The target is a peptidoglycan-binding LysM protein from Cellvibrionaceae, possibly a single domain of it. Its site consists mainly of strands, with adjoining loops and a helical stretch, and presents nonpolar side chains among charged ones.

Target sequence: MLEFSIKPRLCVLSAGEEVCRDTLEVRWSADRARSLCLYRADDDQPLRCWEQATKGSFNFELSARATTRFQLREQGAGEPLGQQDFRVVHEERKYRHPRRNPWSFF

The starting design is a helical minibinder of 64 residues: QEGFPLYLRERVERLFEEGREREFFRVARWFLRERRRLIRRYGQPEAFDEITDLLIEYADYFLQ

A model of the two together, with the target as the first chain:
């Protein structure tokens, strides 16, 4: 059993902004000692590793233009033990394709 | 006092129900910037995490 959280996990960009910059706090805990690393899902370079730990925390600066998926992977394993998304929402795009009233015909 | 997290959640829900999209996003941005301070002042991190979940759901609806 593994608990895995990222905080915050949402960023809302206003008009004219393209990049979320935030400090993310990652926490995890397990019911037994594990050797695992934190990864971005699309990057083979780990952000942080722990060895023979039952819990861990890690704060890091993130710059993201789009939703970024993070994974905890056990060392030597290919399948992640846990996964969390940092969600990025772009408010600016509503001005190009408004969805103000779905009942408006036409 | 009933607690600030409940007040904030109800305000977010009302903004969504009334279709007040611009104000919804303004409140969402404010909350996300202030989140650490609010947790420090009021406690109840689970309640603020629930508000974050709600913001994601409502933002997805507004931006479809």
């Amino acid at each position: 059993m593994l608990e895995f959280s990222i905080k915050p996990r949402l960023c809302v960009l206003s008009a004219g902004e393209e990049v979320c910059r935030d400090t993310l706090e990652v926490r995890w805990s397990a019911d037994r000692a594990r050797s695992l690393c934190l990864y971005r899902a699309d990057d083979d370079q780990p952000l942080r590793c722990w060895e023979q730990a039952t819990k861990g925390s890690f704060n890091f600066e993130l710059s993201a233009r789009a939703t970024t998926r993070f994974q905890l992977r056990e060392q030597g394993a290919g399948e992640p033990l846990g996964q969390q998304d940092f969600r990025v929402v772009h408010e600016e795009r509503k001005y190009r394709h408004p969805r103000r009233n779905p009942w408006s015909f036409f | 006092q009933e607690g600030f997290p409940l007040y904030l959640r109800e305000r977010v829900e009302r903004l969504f129900e009334e279709g007040r999209e611009r104000e919804f996003f303004r409140v969402a941005r404010w909350f996300l910037r202030e989140r650490r301070r609010l947790i420090r002042r009021y406690g109840q991190p689970e309640a603020f995490d629930e508000i974050t979940d709600l913001l994601i759901e409502y933002a997805d609806y507004f931006l479809q």

All structures and binding outcomes described here are computational estimates, and none has been measured. Each variant is made from the running best, initially the starting design. Replaced residues belong to the binder, and the partners they contact belong to the target.

The first variant changes Leu63 to Gln in helix 3, where the leucine rests against target Val89 and Lys94. This likely favors complex formation by a large margin. Gln63 keeps the Val89 contact and hydrogen-bonds to the His90 backbone, although binder Arg33 loses its salt bridge to Glu17. The amide probably satisfies an exposed strand backbone group, which leucine cannot do. Gln63 is carried forward.

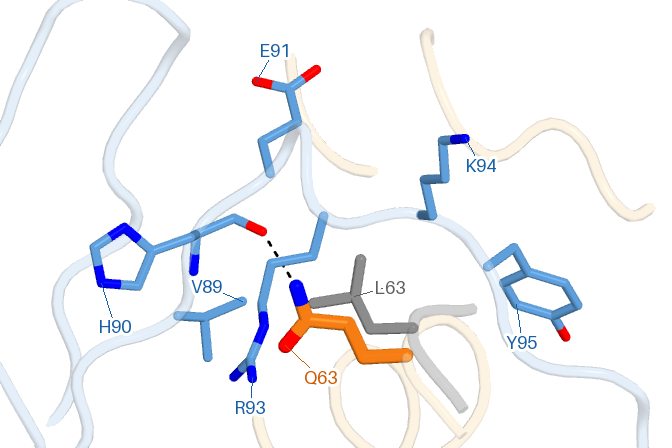
Leu63 to Gln near target Val89, His90 and Lys94, with the old side chain gray, the new one orange and target residues blue. In every panel, a dashed line is a polar contact in that particular model; the text follows the consensus of the predictions, so the two can differ.

Phe62 to Trp enlarges a helix 3 residue with no persistent target contact. The variant is modelled as a compromised binder. Tryptophan finds no steady partner either, so the contacts do not explain the loss.

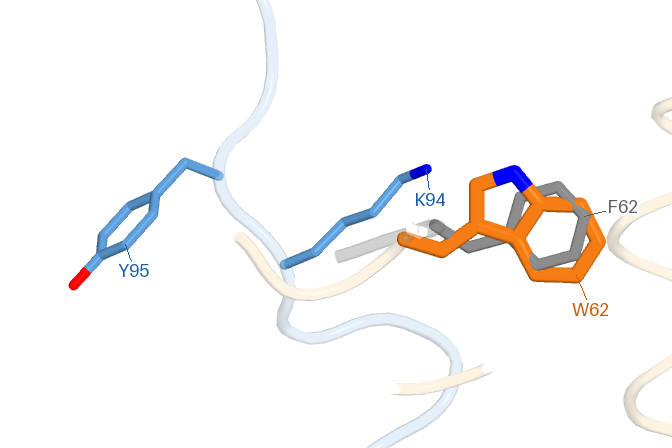
Phe62 to Trp near target Lys94 and Tyr95.

The next variant combines Phe25 to Tyr, Phe62 to Leu and Gln63 to Arg. Phe25, in helix 2, lies against target Val12, Val89 and Glu91, Phe62 has no regular partner, and Gln63 meets Val89 and His90. Predicted binding is far weaker than for the running best. The binder shifts, Tyr25 lacks the Val89 contact, and Arg63 lacks the backbone hydrogen bond. Losing that bond may matter, but its effect is not isolated.

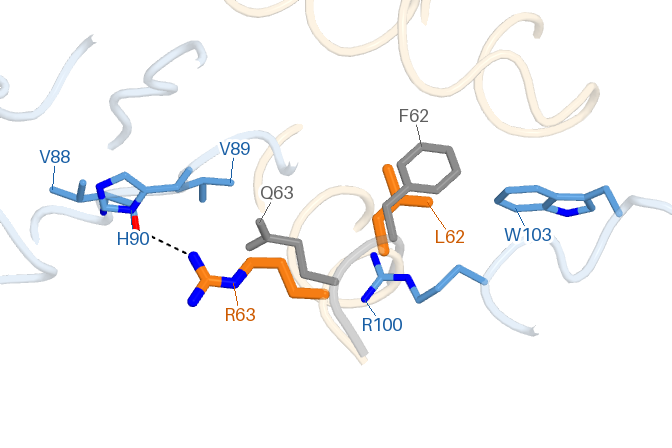
Gln63 to Arg and Phe62 to Leu near target Val89 and His90, with the old binder superposed on the new pose.

Phe25 to Gln, Arg29 to Gly and Ile56 to Leu are made together. Alongside the Phe25 contacts, Arg29 touches target Val12 and Ser14 and pairs with Glu91, while Ile56 covers Leu10. The combination is predicted to be highly detrimental to binding. No reliable bound arrangement emerges, plausibly because an aromatic surface and a salt bridge are removed while glycine destabilizes helix 2.

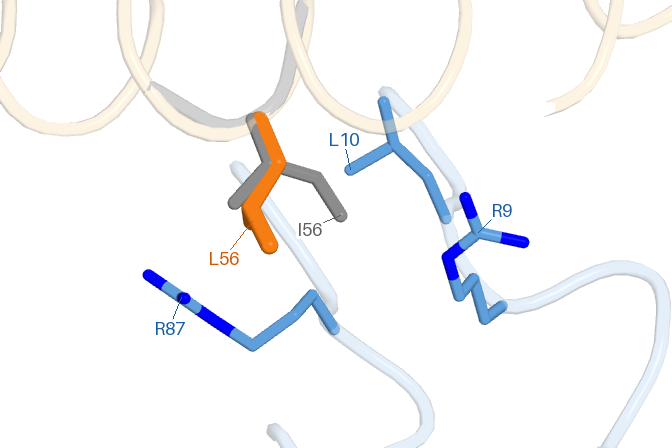
Ile56 to Leu, superposed on the earlier pose, near target Arg9, Leu10 and Arg87.

Arg22 to Glu reverses a charge in helix 2 that only grazes target Glu91. This likely leaves complex formation essentially unaffected. The glutamate is equally peripheral, which may explain why its charge matters little. Arg22 is retained.

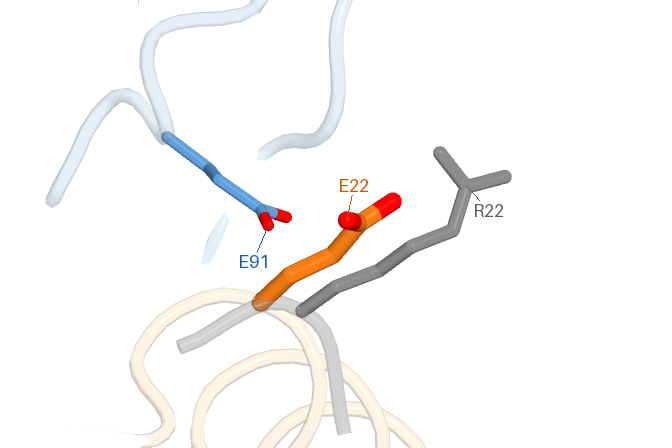
Arg22 to Glu near target Glu91.

Leu32 to Phe alters a helix 2 residue seated on target Leu10, Cys11 and Val12. The variant is modelled as a severely compromised binder. It cannot be placed with confidence, suggesting that the ring is too bulky to fit against this strand.

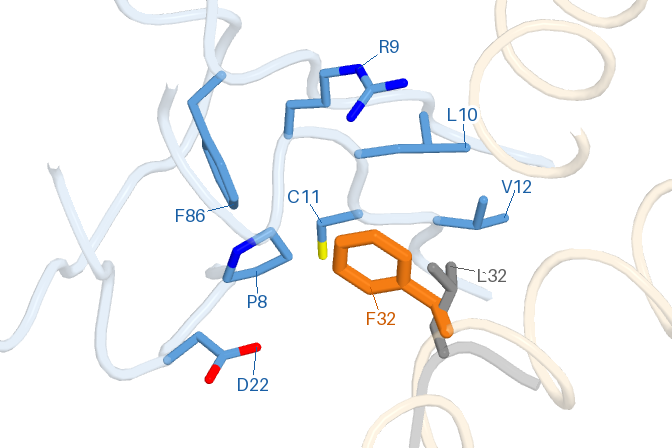
Leu32 to Phe near target Leu10, Cys11 and Val12.

Phe62 to Gly removes a side chain that makes no lasting contact with the target. The variant is expected to bind much less strongly than the running best. Gly62 merely brushes Lys94 and Tyr95. Together with the tryptophan result, this suggests that phenylalanine suits the binder's own packing near Gln63.

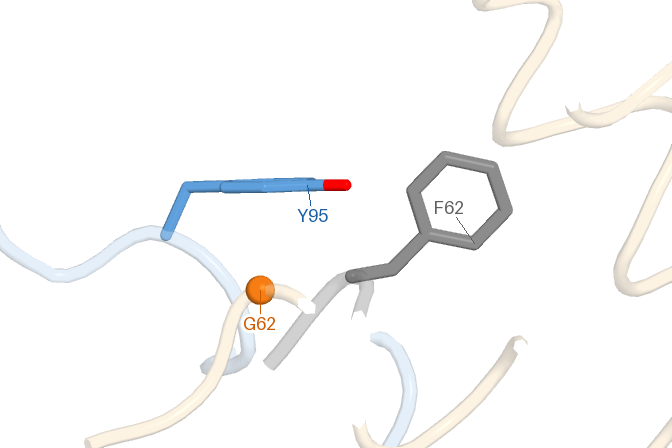
Phe62 to Gly near target Tyr95.

Arg35 to Lys conserves the charge of a helix 2 residue lying against target Pro8. It is predicted to be strongly detrimental to binding. Lysine makes no steady contact, and binder Arg36 loses its hydrogen bond to the Thr23 backbone. Arginine's reach and flat guanidinium group appear to supply something that charge alone does not.

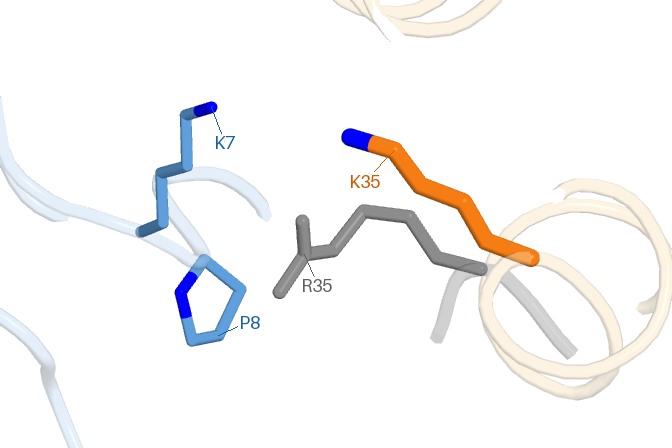
Arg35 to Lys near target Lys7 and Pro8.

Phe25 to Tyr, now alone, adds a hydroxyl to the ring touching target Val12, Val89 and Glu91. Complex formation is likely little changed. Tyrosine keeps these contacts, so the earlier triple variant probably suffered from its other replacements or their combination. Phe25 stays.

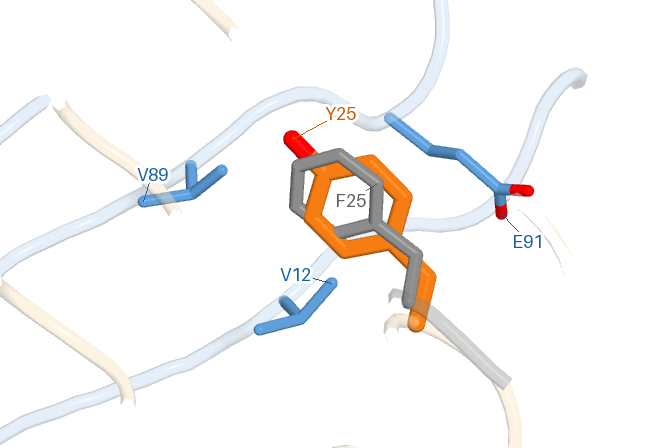
Phe25 to Tyr near target Val12, Val89 and Glu91.

Glu21 to Met replaces a helix 2 residue in marginal contact with target Glu91. In the prediction, the variant behaves as a poorer binder. Methionine reaches Tyr95 and Pro98, but this added packing brings no benefit, and the contacts leave the decline unexplained.

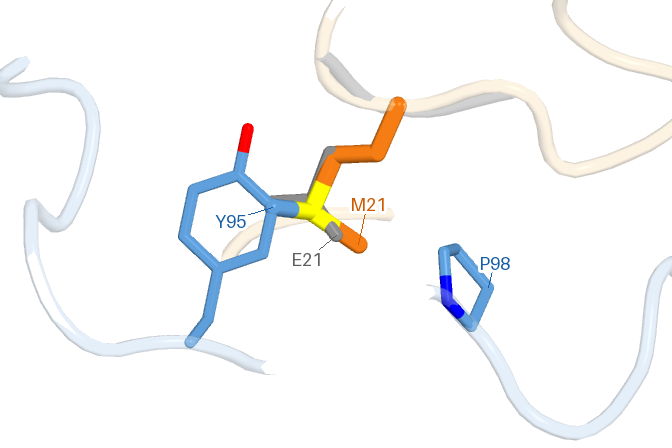
Glu21 to Met near target Tyr95 and Pro98, with the old binder superposed on the new pose.

Asp53 to Glu lengthens the helix 3 side chain paired with target Arg9. The variant is expected to bind more strongly than the running best. The salt bridge persists, and binder Asp49 gains packing against Lys7. The extra methylene may let both charge pairs settle more comfortably. Glu53 is carried forward.

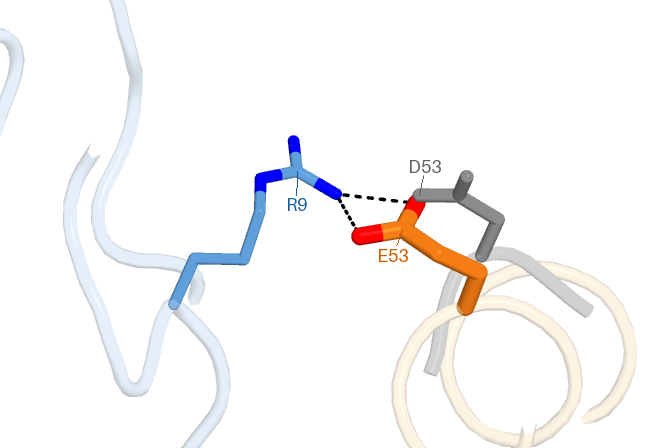
Asp53 to Glu beside target Arg9.

Another variant combines Pro5 to Ala, Leu32 to Thr and Ala59 to Ile. Pro5, in helix 1, has no stable target partner, Leu32 covers target Leu10 through Val12, and Ala59, in helix 3, touches Val89. The set is predicted to be beneficial for binding. Ile59 spans Leu10 and Val89, Thr32 keeps only Leu10, Ala5 remains unengaged, and binder Phe25 loses Val12 and Val89. Greater bulk at position 59 may offset the smaller residue at 32, although no replacement can be credited individually. All three are carried forward.

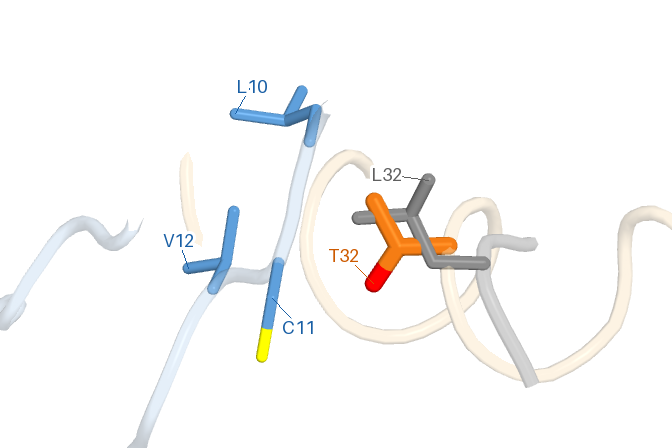
Leu32 to Thr near target Leu10, Cys11 and Val12.

Phe25 to Met, Arg33 to Tyr and Arg36 to Tyr all fall in helix 2. In the running best, Phe25 touches target Glu91, Arg33 again pairs with Glu17, and Arg36 engages Asp22 and the Thr23 backbone. These replacements likely disfavor complex formation. Met25 keeps its contact and Tyr33 hydrogen-bonds to Glu17, but Tyr36 has no steady partner and binder Gln63 loses its bond to His90. Giving up salt bridges and backbone bonds is a plausible cause.

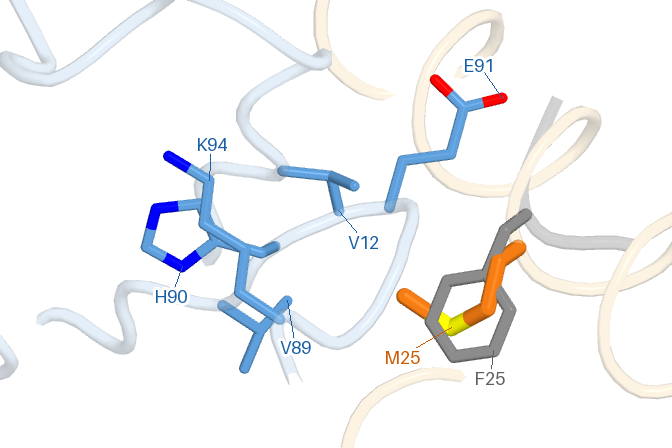
Phe25 to Met near target Val12, Val89 and Glu91.

Arg35 to Ala truncates the side chain resting on target Pro8. The variant is modelled as a weakened binder. The Pro8 contact disappears, as does the packing of binder Asp49 on Lys7 and Ile56 on Arg9, while binder Thr52 gains Arg9 and Leu10. As with lysine, the shorter residue seems unable to reach the proline.

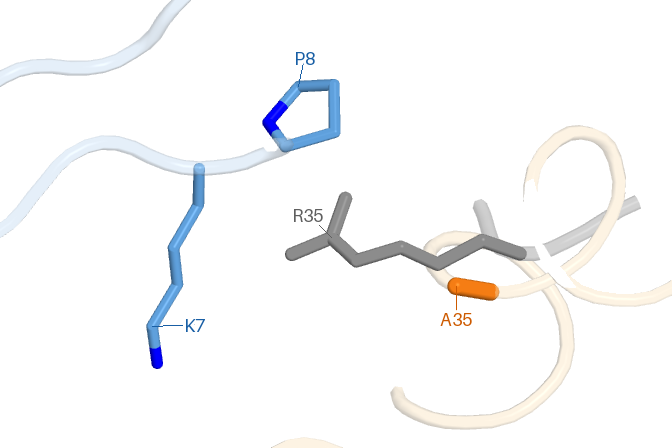
Arg35 to Ala near target Lys7 and Pro8.

Thr32 to Trp, Glu53 to Gln and Ile59 to Tyr alter, respectively, a contact with target Leu10, the salt bridge to Arg9, and packing across Leu10 and Val89. Computed binding is far weaker than for the running best. No dependable pose is found. Two large rings probably crowd the nonpolar patch, and the lost charge may add to the cost.

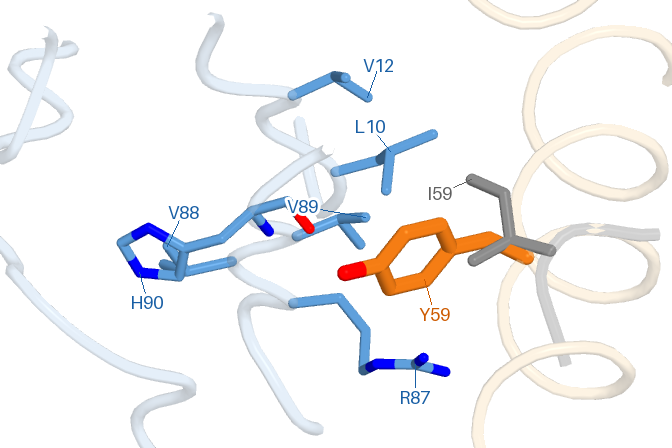
Ile59 to Tyr, superposed on the earlier pose, near target Leu10, Val12 and Val89.

Glu21 to Pro replaces a residue that now only skims target Lys94. It is predicted to be roughly neutral for binding. Proline rests against Tyr95 and may be tolerated because it sits early in helix 2. Glu21 is kept.

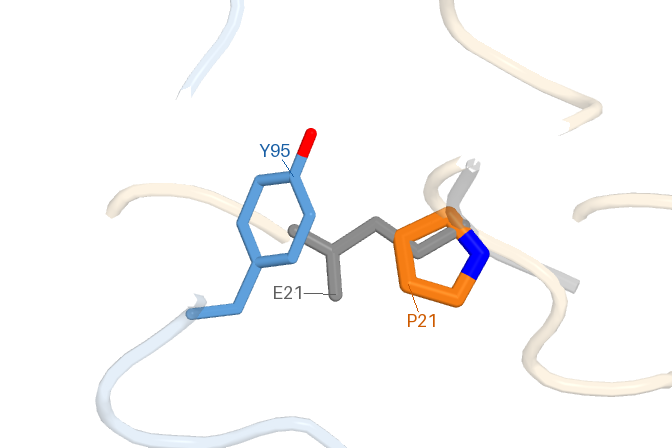
Glu21 to Pro near target Tyr95, with the old binder superposed on the new pose.

Glu21 to Gln, Arg36 to His and Ile59 to Thr affect the light contact with target Lys94, the bonds to Asp22 and Thr23, and the packing over Leu10 and Val89. Together they likely disfavor complex formation strongly. The binder moves, Gln21 and His36 lack steady partners, Thr59 retains only Val89, and binder Arg35 approaches the like-charged target Lys7. Lost anchoring and charge repulsion may both contribute.

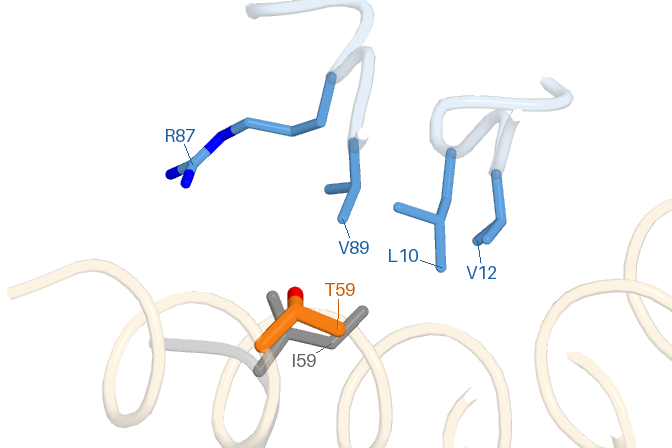
Ile59 to Thr near target Leu10 and Val89.

The best design overall carries Pro5 to Ala, Leu32 to Thr, Asp53 to Glu, Ala59 to Ile and Leu63 to Gln. It is predicted to bind far better than the starting design, with a confidently modelled interface.

Final sequence: QEGFALYLRERVERLFEEGREREFFRVARWFTRERRRLIRRYGQPEAFDEITELLIEYIDYFQQ

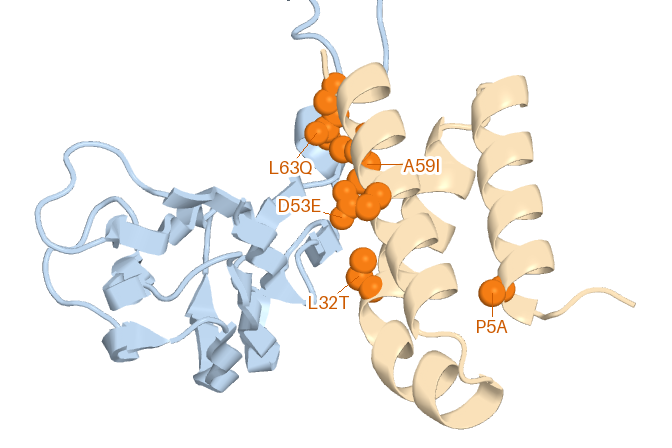
The final complex, with the target pale blue, the binder pale orange and side chains that differ from the start as orange spheres.

For this target, the predictions favor a compact, largely aliphatic center, with binder Thr32, Leu55, Ile56 and Ile59 covering target Leu10, and Ile59 extending to Val89. Around it they favor complementary charges. Binder Arg29, Arg33 and Arg36 meet target Glu91, Glu17 and Asp22, while binder Asp49, Glu53 and Asp60 meet target Lys7, Arg9 and Arg87. The preferred design also hydrogen-bonds to the target backbone through Gln63 and Arg36, and keeps Arg35 against target Pro8.

Binder position 25 accepts phenylalanine or tyrosine where the two are compared, and position 22 tolerates either charge. The predictions disfavor an aromatic ring at 32, methionine at 21, shorter residues at 35, and combinations that remove the salt-bridging arginines. They also favor keeping Phe62, even though it makes no steady contact with the target.